Fitting a minibinder to a steroid delta-isomerase

A glutamate sits among a tyrosine, a cysteine and a valine in this steroid delta-isomerase from Cytophagales, a charged residue in largely uncharged company. A 63-residue, three-helix minibinder was modelled against that site and mutated, with each mutant built on and compared with the best so far, the working design. Nothing here was measured; every structure and effect is a prediction.

Target: MKYVIALLILLPTLGYSQTPTELADLQLKGYNERNIELFLEAYSDTVKVYNFPNQLMYTGKTTMRQNYAGMFTNLPDLHCTIKSRVVVGNTVIDEEQVLFRKGQPEFHAVAIYKIANGKIQEVYFIAER

Starting binder: MTKEELRKELIEELDEAIEIMKDNPELVKELKQAKEYIENISDENLEEGADFLKELMVAYMGR

Backbone model:
Amino acid sequence: MKYVIALLILLPTLGYSQTPTELADLQLKGYNERNIELFLEAYSDTVKVYNFPNQLMYTGKTTMRQNYAGMFTNLPDLHCTIKSRVVVGNTVIDEEQVLFRKGQPEFHAVAIYKIANGKIQEVYFIAER
Amino acid sequence: MTKEELRKELIEELDEAIEIMKDNPELVKELKQAKEYIENISDENLEEGADFLKELMVAYMGR
Repeated sequence: MKYVIALLILLPTLGYSQTPTELADLQLKGYNERNIELFLEAYSDTVKVYNFPNQLMYTGKTTMRQNYAGMFTNLPDLHCTIKSRVVVGNTVIDEEQVLFRKGQPEFHAVAIYKIANGKIQEVYFIAER
Repeated sequence: MTKEELRKELIEELDEAIEIMKDNPELVKELKQAKEYIENISDENLEEGADFLKELMVAYMGR
């Protein structure tokens, strides 16, 4: 009995990998601080980014860096607010509201993150029509 | 909003995105292609084209 309890306590420290919600929050923090290296930390090197449901837009952190760097450099008011979140296993679904520039209407969308191997492996975006 | 006003606004948004992303030539190429698409699509199809473009821009440029 005491060895089972000790093993259970030890497992969280030995499995020091981020949970799905911690990874979603890590990239959100990077986004809201406009910190490209912090943002990219949450993603696998081979991440796939889709327009929902199945249109692959790009693959890989190198392209992701290229696609986000301009906004982080040029939009000092960039901010994403999470309006609601659903978590099912290794899937995180965020309802987002994004301010690109002060004084402009915010953008409303959904992002779906799929986590495996301690990193975000897939992202699906649903834009509000 | 008239179709003419919507088209003008979309083109202005695309021109702004091109400037924001000017150091990413592959994305600029995609944005210029999107601009040409908006310039040439009929008024009848403009709203559907705008929705398609917004979906692509979210996925390319982040949320």

The binder's first helix lay against target M71 and L75, its third helix crossed the target's strands, and its C-terminal arginine reached the glutamate, E96.

The first mutant, E55L, replaced a third-helix glutamate that formed a salt bridge with target R129. Against the starting design, it lost on predicted affinity. It had no reliable pose, so contacts could not explain the loss, though leucine may have been too greasy for this polar spot.

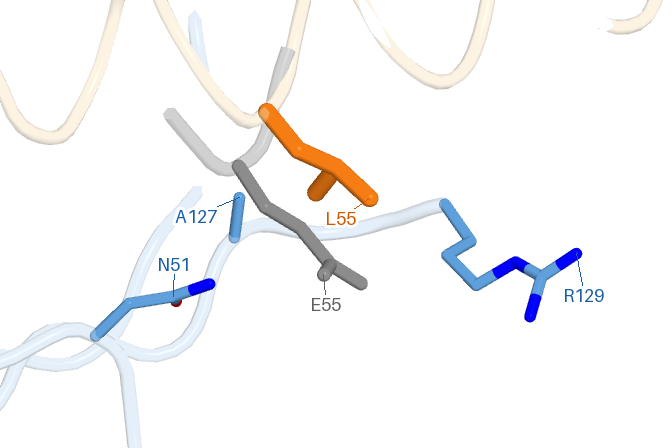
Binder mutation E55L near target N51, A127 and R129, with the old side chain gray, the new one orange and target residues blue. The close-ups each come from a single predicted structure, whose polar contacts are dashed; the text counts only contacts that most of the models share.

M21Q changed a first-helix methionine that only grazed target N67, G70 and M71. It rendered the binder more potent in the model and was kept. The glutamine hydrogen-bonded to the backbone of target N67, probably a better use of the position than loose hydrophobic contact, although third-helix contacts also shifted.

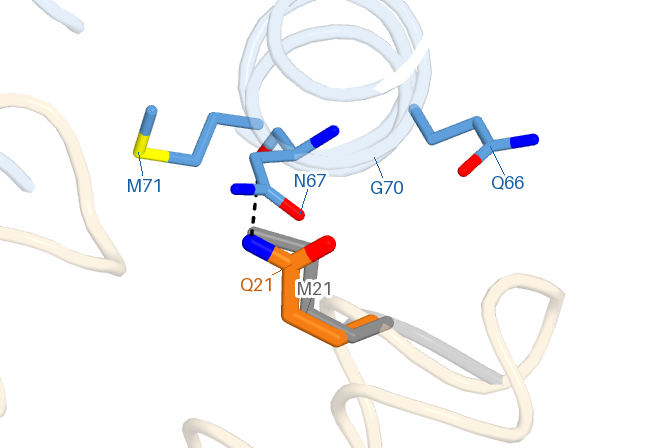
M21Q beside target Q66, N67, G70 and M71.

Y60T replaced a third-helix tyrosine resting on target M57 and Y58. The prediction was a weaker binder. Threonine merely brushed target N67, and was presumably too short to cover the surface the ring had covered.

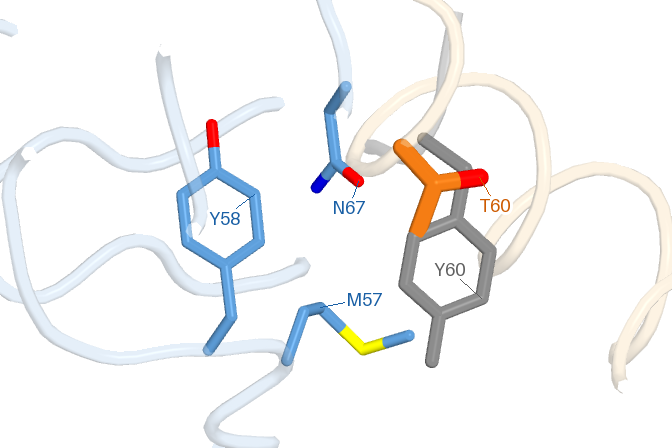
Y60T with target M57, Y58 and N67.

A59R and Y60F came together, changing an alanine against target M57 and that same tyrosine. The pair was predicted to be detrimental to binding. Arginine still touched target M57, but phenylalanine found no lasting contact, and binder N24 lost its hydrogen bond to target N67. Either mutation could have been responsible.

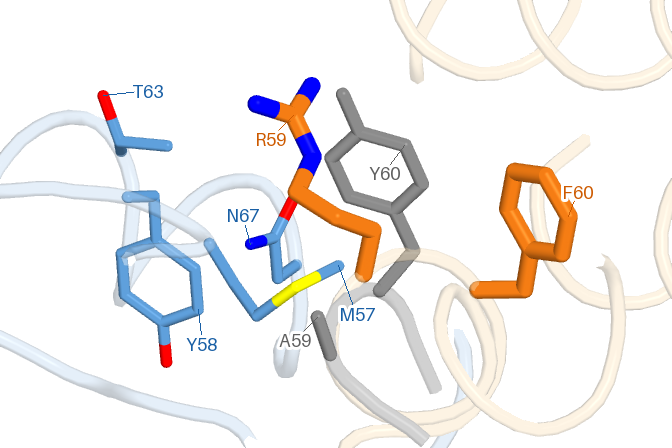
A59R and Y60F near target M57, Y58 and N67, with the old binder laid onto the new pose.

A59R was then tried alone, again replacing the alanine on target M57. Against the working design, it lost on computed affinity, and its placement was uncertain. Arginine was thus unfavorable by itself, perhaps because the helix lay too close to the target to accommodate it.

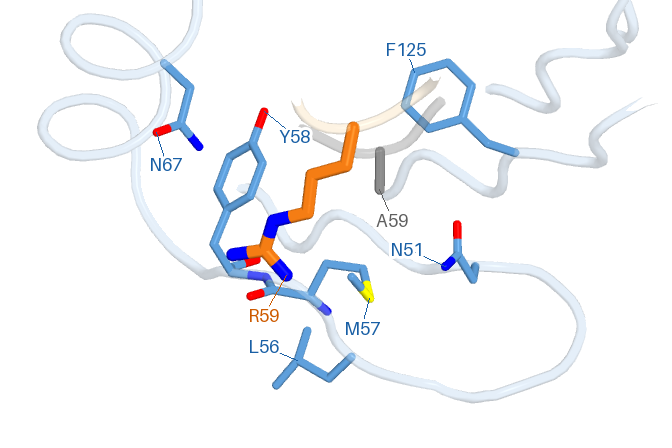
A59R laid onto the earlier pose, near target N51, M57 and Y58.

I20F changed a first-helix isoleucine that nestled against target M71 and L75, with a backbone hydrogen bond to N74. It made the binder far less potent in the model, which could not settle on a pose. A rigid ring may simply have been too large here.

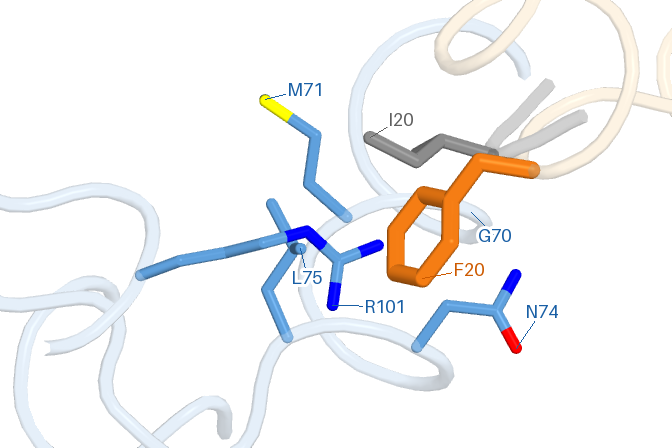
I20F laid onto the earlier pose, beside target M71, N74 and L75.

K54M replaced a third-helix lysine at the fringe of target F107, A127 and E128. The result was probably a worse binder, by prediction, with no dependable pose. The lysine's faint contacts did not explain this, though its charge may have complemented target E128.

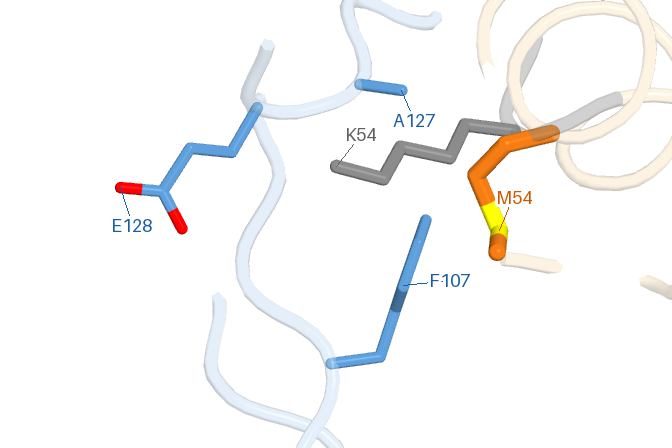
K54M near target F107, A127 and E128.

E16M removed a first-helix glutamate that lay along target R101 and formed a salt bridge with it. The mutation was predicted to be neutral for binding and was not kept. Methionine still lay against the arginine, suggesting that nonpolar contact could stand in for the charge pair.

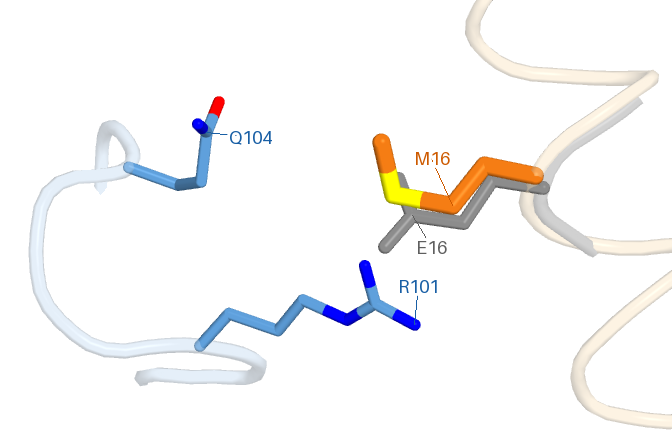
E16M with target R101 and Q104.

E55Q returned to the glutamate paired with target R129, whose backbone now also hydrogen-bonded to target N51. It tied with the working design on predicted affinity and was set aside. Glutamine gave up the salt bridge but kept the backbone bond and leaned on target N51. Polarity therefore seemed to matter more here than negative charge.

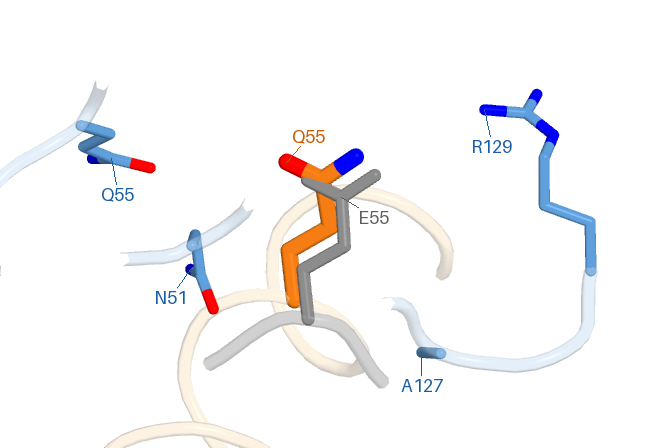
E55Q among target N51, Q55, A127 and R129.

I20L and V58P together changed the isoleucine on target M71 and L75 and a third-helix valine on target F107, F125 and A127. They left the binder far less potent in the model, without a trustworthy pose. Proline tends to disrupt helices and leucine branches differently from isoleucine, but their effects could not be separated.

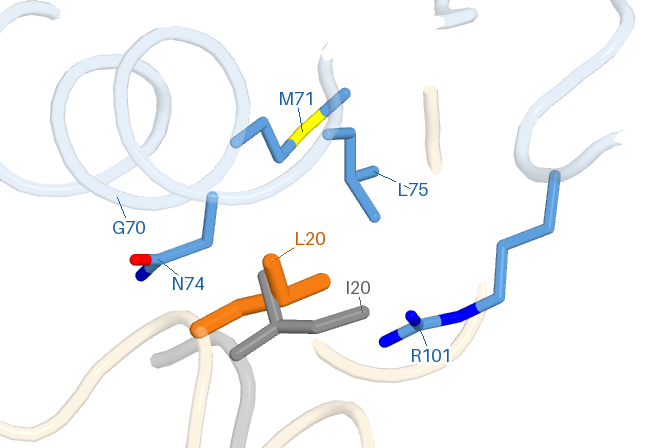
I20L beside target M71, N74 and L75.

R63G stripped the side chain from the terminal arginine, which formed a salt bridge with target E96, hydrogen-bonded to Q27 and Y113, and pressed against Y31 and V98. The prediction was a far better binder, and this became the working design. Glycine's backbone now hydrogen-bonded to target Q27, E96 and Y113, while the backbone of binder M61 reached target Y31. Losing the bulk apparently let the chain end itself settle among these polar groups.

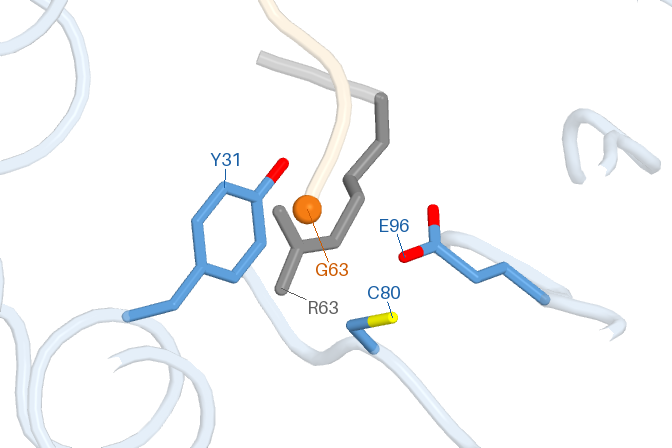
R63G near target Y31, C80 and E96, with the old binder laid onto the new pose.

G63H put a ring on the glycine whose backbone met target Q27, E96 and Y113. It was predicted to be detrimental to binding. Histidine hydrogen-bonded to the same residues and also touched target L28, Y31 and C80. The contacts looked richer and did not explain the loss, though burying a bulky polar ring may have carried a cost.

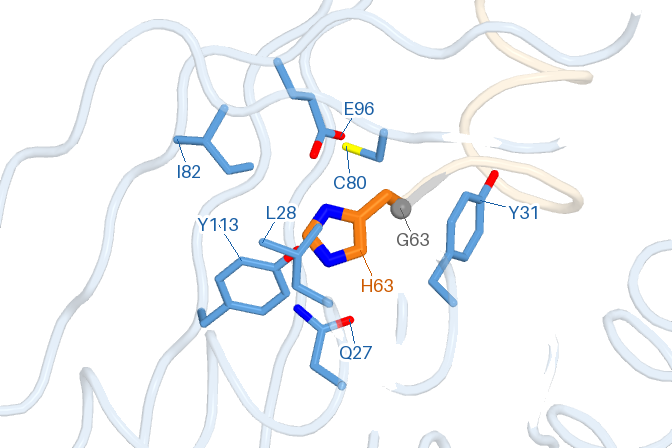
G63H among target Q27, Y31, C80, E96 and Y113.

I20V and E55R shortened the isoleucine on target M71 and L75 and reversed the charge of the glutamate that contacted target N51 and R129. The pair won on predicted affinity and was carried forward. Valine preserved isoleucine's contacts, arginine made a backbone hydrogen bond to target N51, and binder E16 gained a hydrogen bond to target Q104. These changes did not clearly account for the gain, and neither mutation could be credited alone.

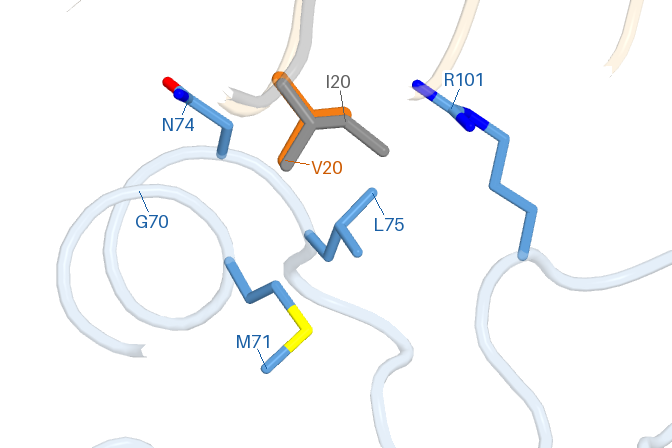
I20V beside target M71, N74 and L75.

R55L and G63P replaced the arginine whose backbone bonded to target N51 and the glycine anchored at target Q27, E96 and Y113. They rendered the binder less potent in the model. Leucine touched target N51 without the hydrogen bond. Proline sat against target Y31, C80, E96 and V98, keeping only the backbone bond to Y113. Trading hydrogen bonds for packing may have hurt at either position.

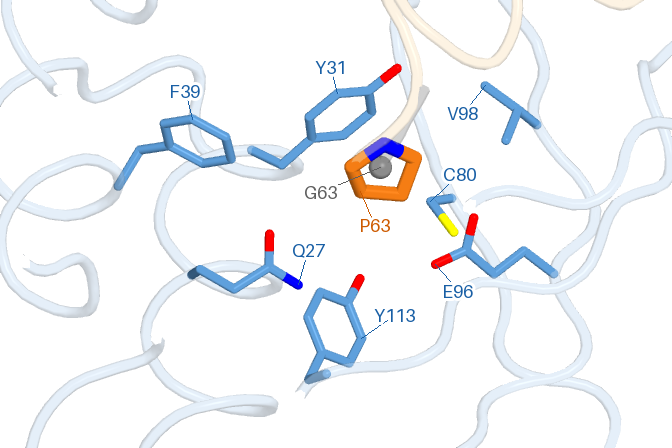
G63P among target Q27, Y31, E96, V98 and Y113.

E16F and D51Y swapped acids for aromatics: the glutamate bonded to target R101 and Q104, and a third-helix aspartate paired with target R129. The prediction was a better binder, and both were kept. Phenylalanine lay against target L75, F100 and R101, and tyrosine along A127, E128 and R129. Binder E48 took over the salt bridge to R129, while binder V20 lost its backbone bond to target N74. Broader packing probably helped, though neither ring was tested alone.

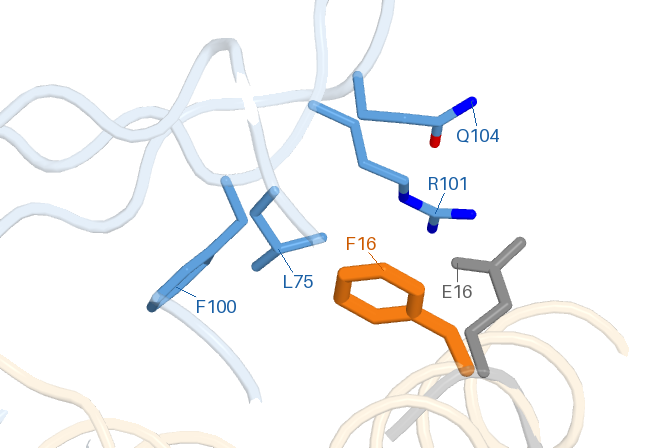
E16F with target L75, F100, R101 and Q104.

A59G removed the methyl group that rested on target M57. It was predicted to be neutral for binding and was not adopted. Glycine only skimmed nearby target residues, including N51, M57 and F125, and binder V20 regained its bond to target N74. The methyl seemed to contribute little.

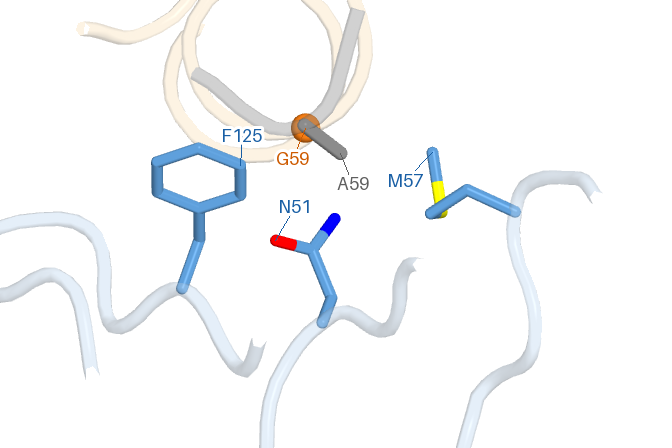
A59G near target N51, M57 and F125.

The best design overall carried E16F, I20V, M21Q, D51Y, E55R and R63G. It was predicted to bind far better than the starting design, with a confidently modelled interface.

Final binder: MTKEELRKELIEELDFAIEVQKDNPELVKELKQAKEYIENISDENLEEGAYFLKRLMVAYMGG

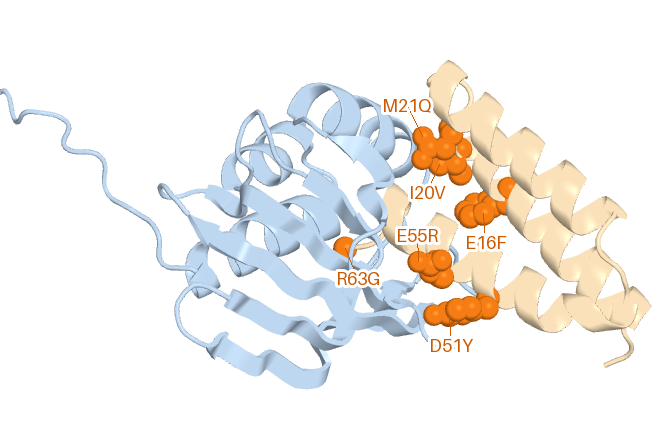
The final complex, with the target pale blue, the binder pale orange and side chains that differ from the start as orange spheres.

For this target, the predictions favor a binder ending in glycine at position 63, its backbone bonded to target Q27, E96 and Y113, with the preceding backbone meeting Y31 and Y68. On the first helix, they favor a compact branched residue at 20 against target M71 and L75, and glutamine at 21 bonding to the target N67 backbone. On the third helix, the favored design has valine at 58 on target F125 and A127, a small residue at 59, tyrosine at 60 over target M57 and Y58, lysine at 54 and a polar residue at 55. Aromatics at 16 and 51, lying along target R101 and R129, were favored as a pair.

The predictions argue against bulk at binder positions 20, 59 and 63, methionine at 54, leucine at 55 and threonine at 60. Proline at 58 or 63 is also suspect, though it appeared only alongside other mutations. None of the starting salt bridges proved essential in the models, where close fit and backbone hydrogen bonds appeared to count for more.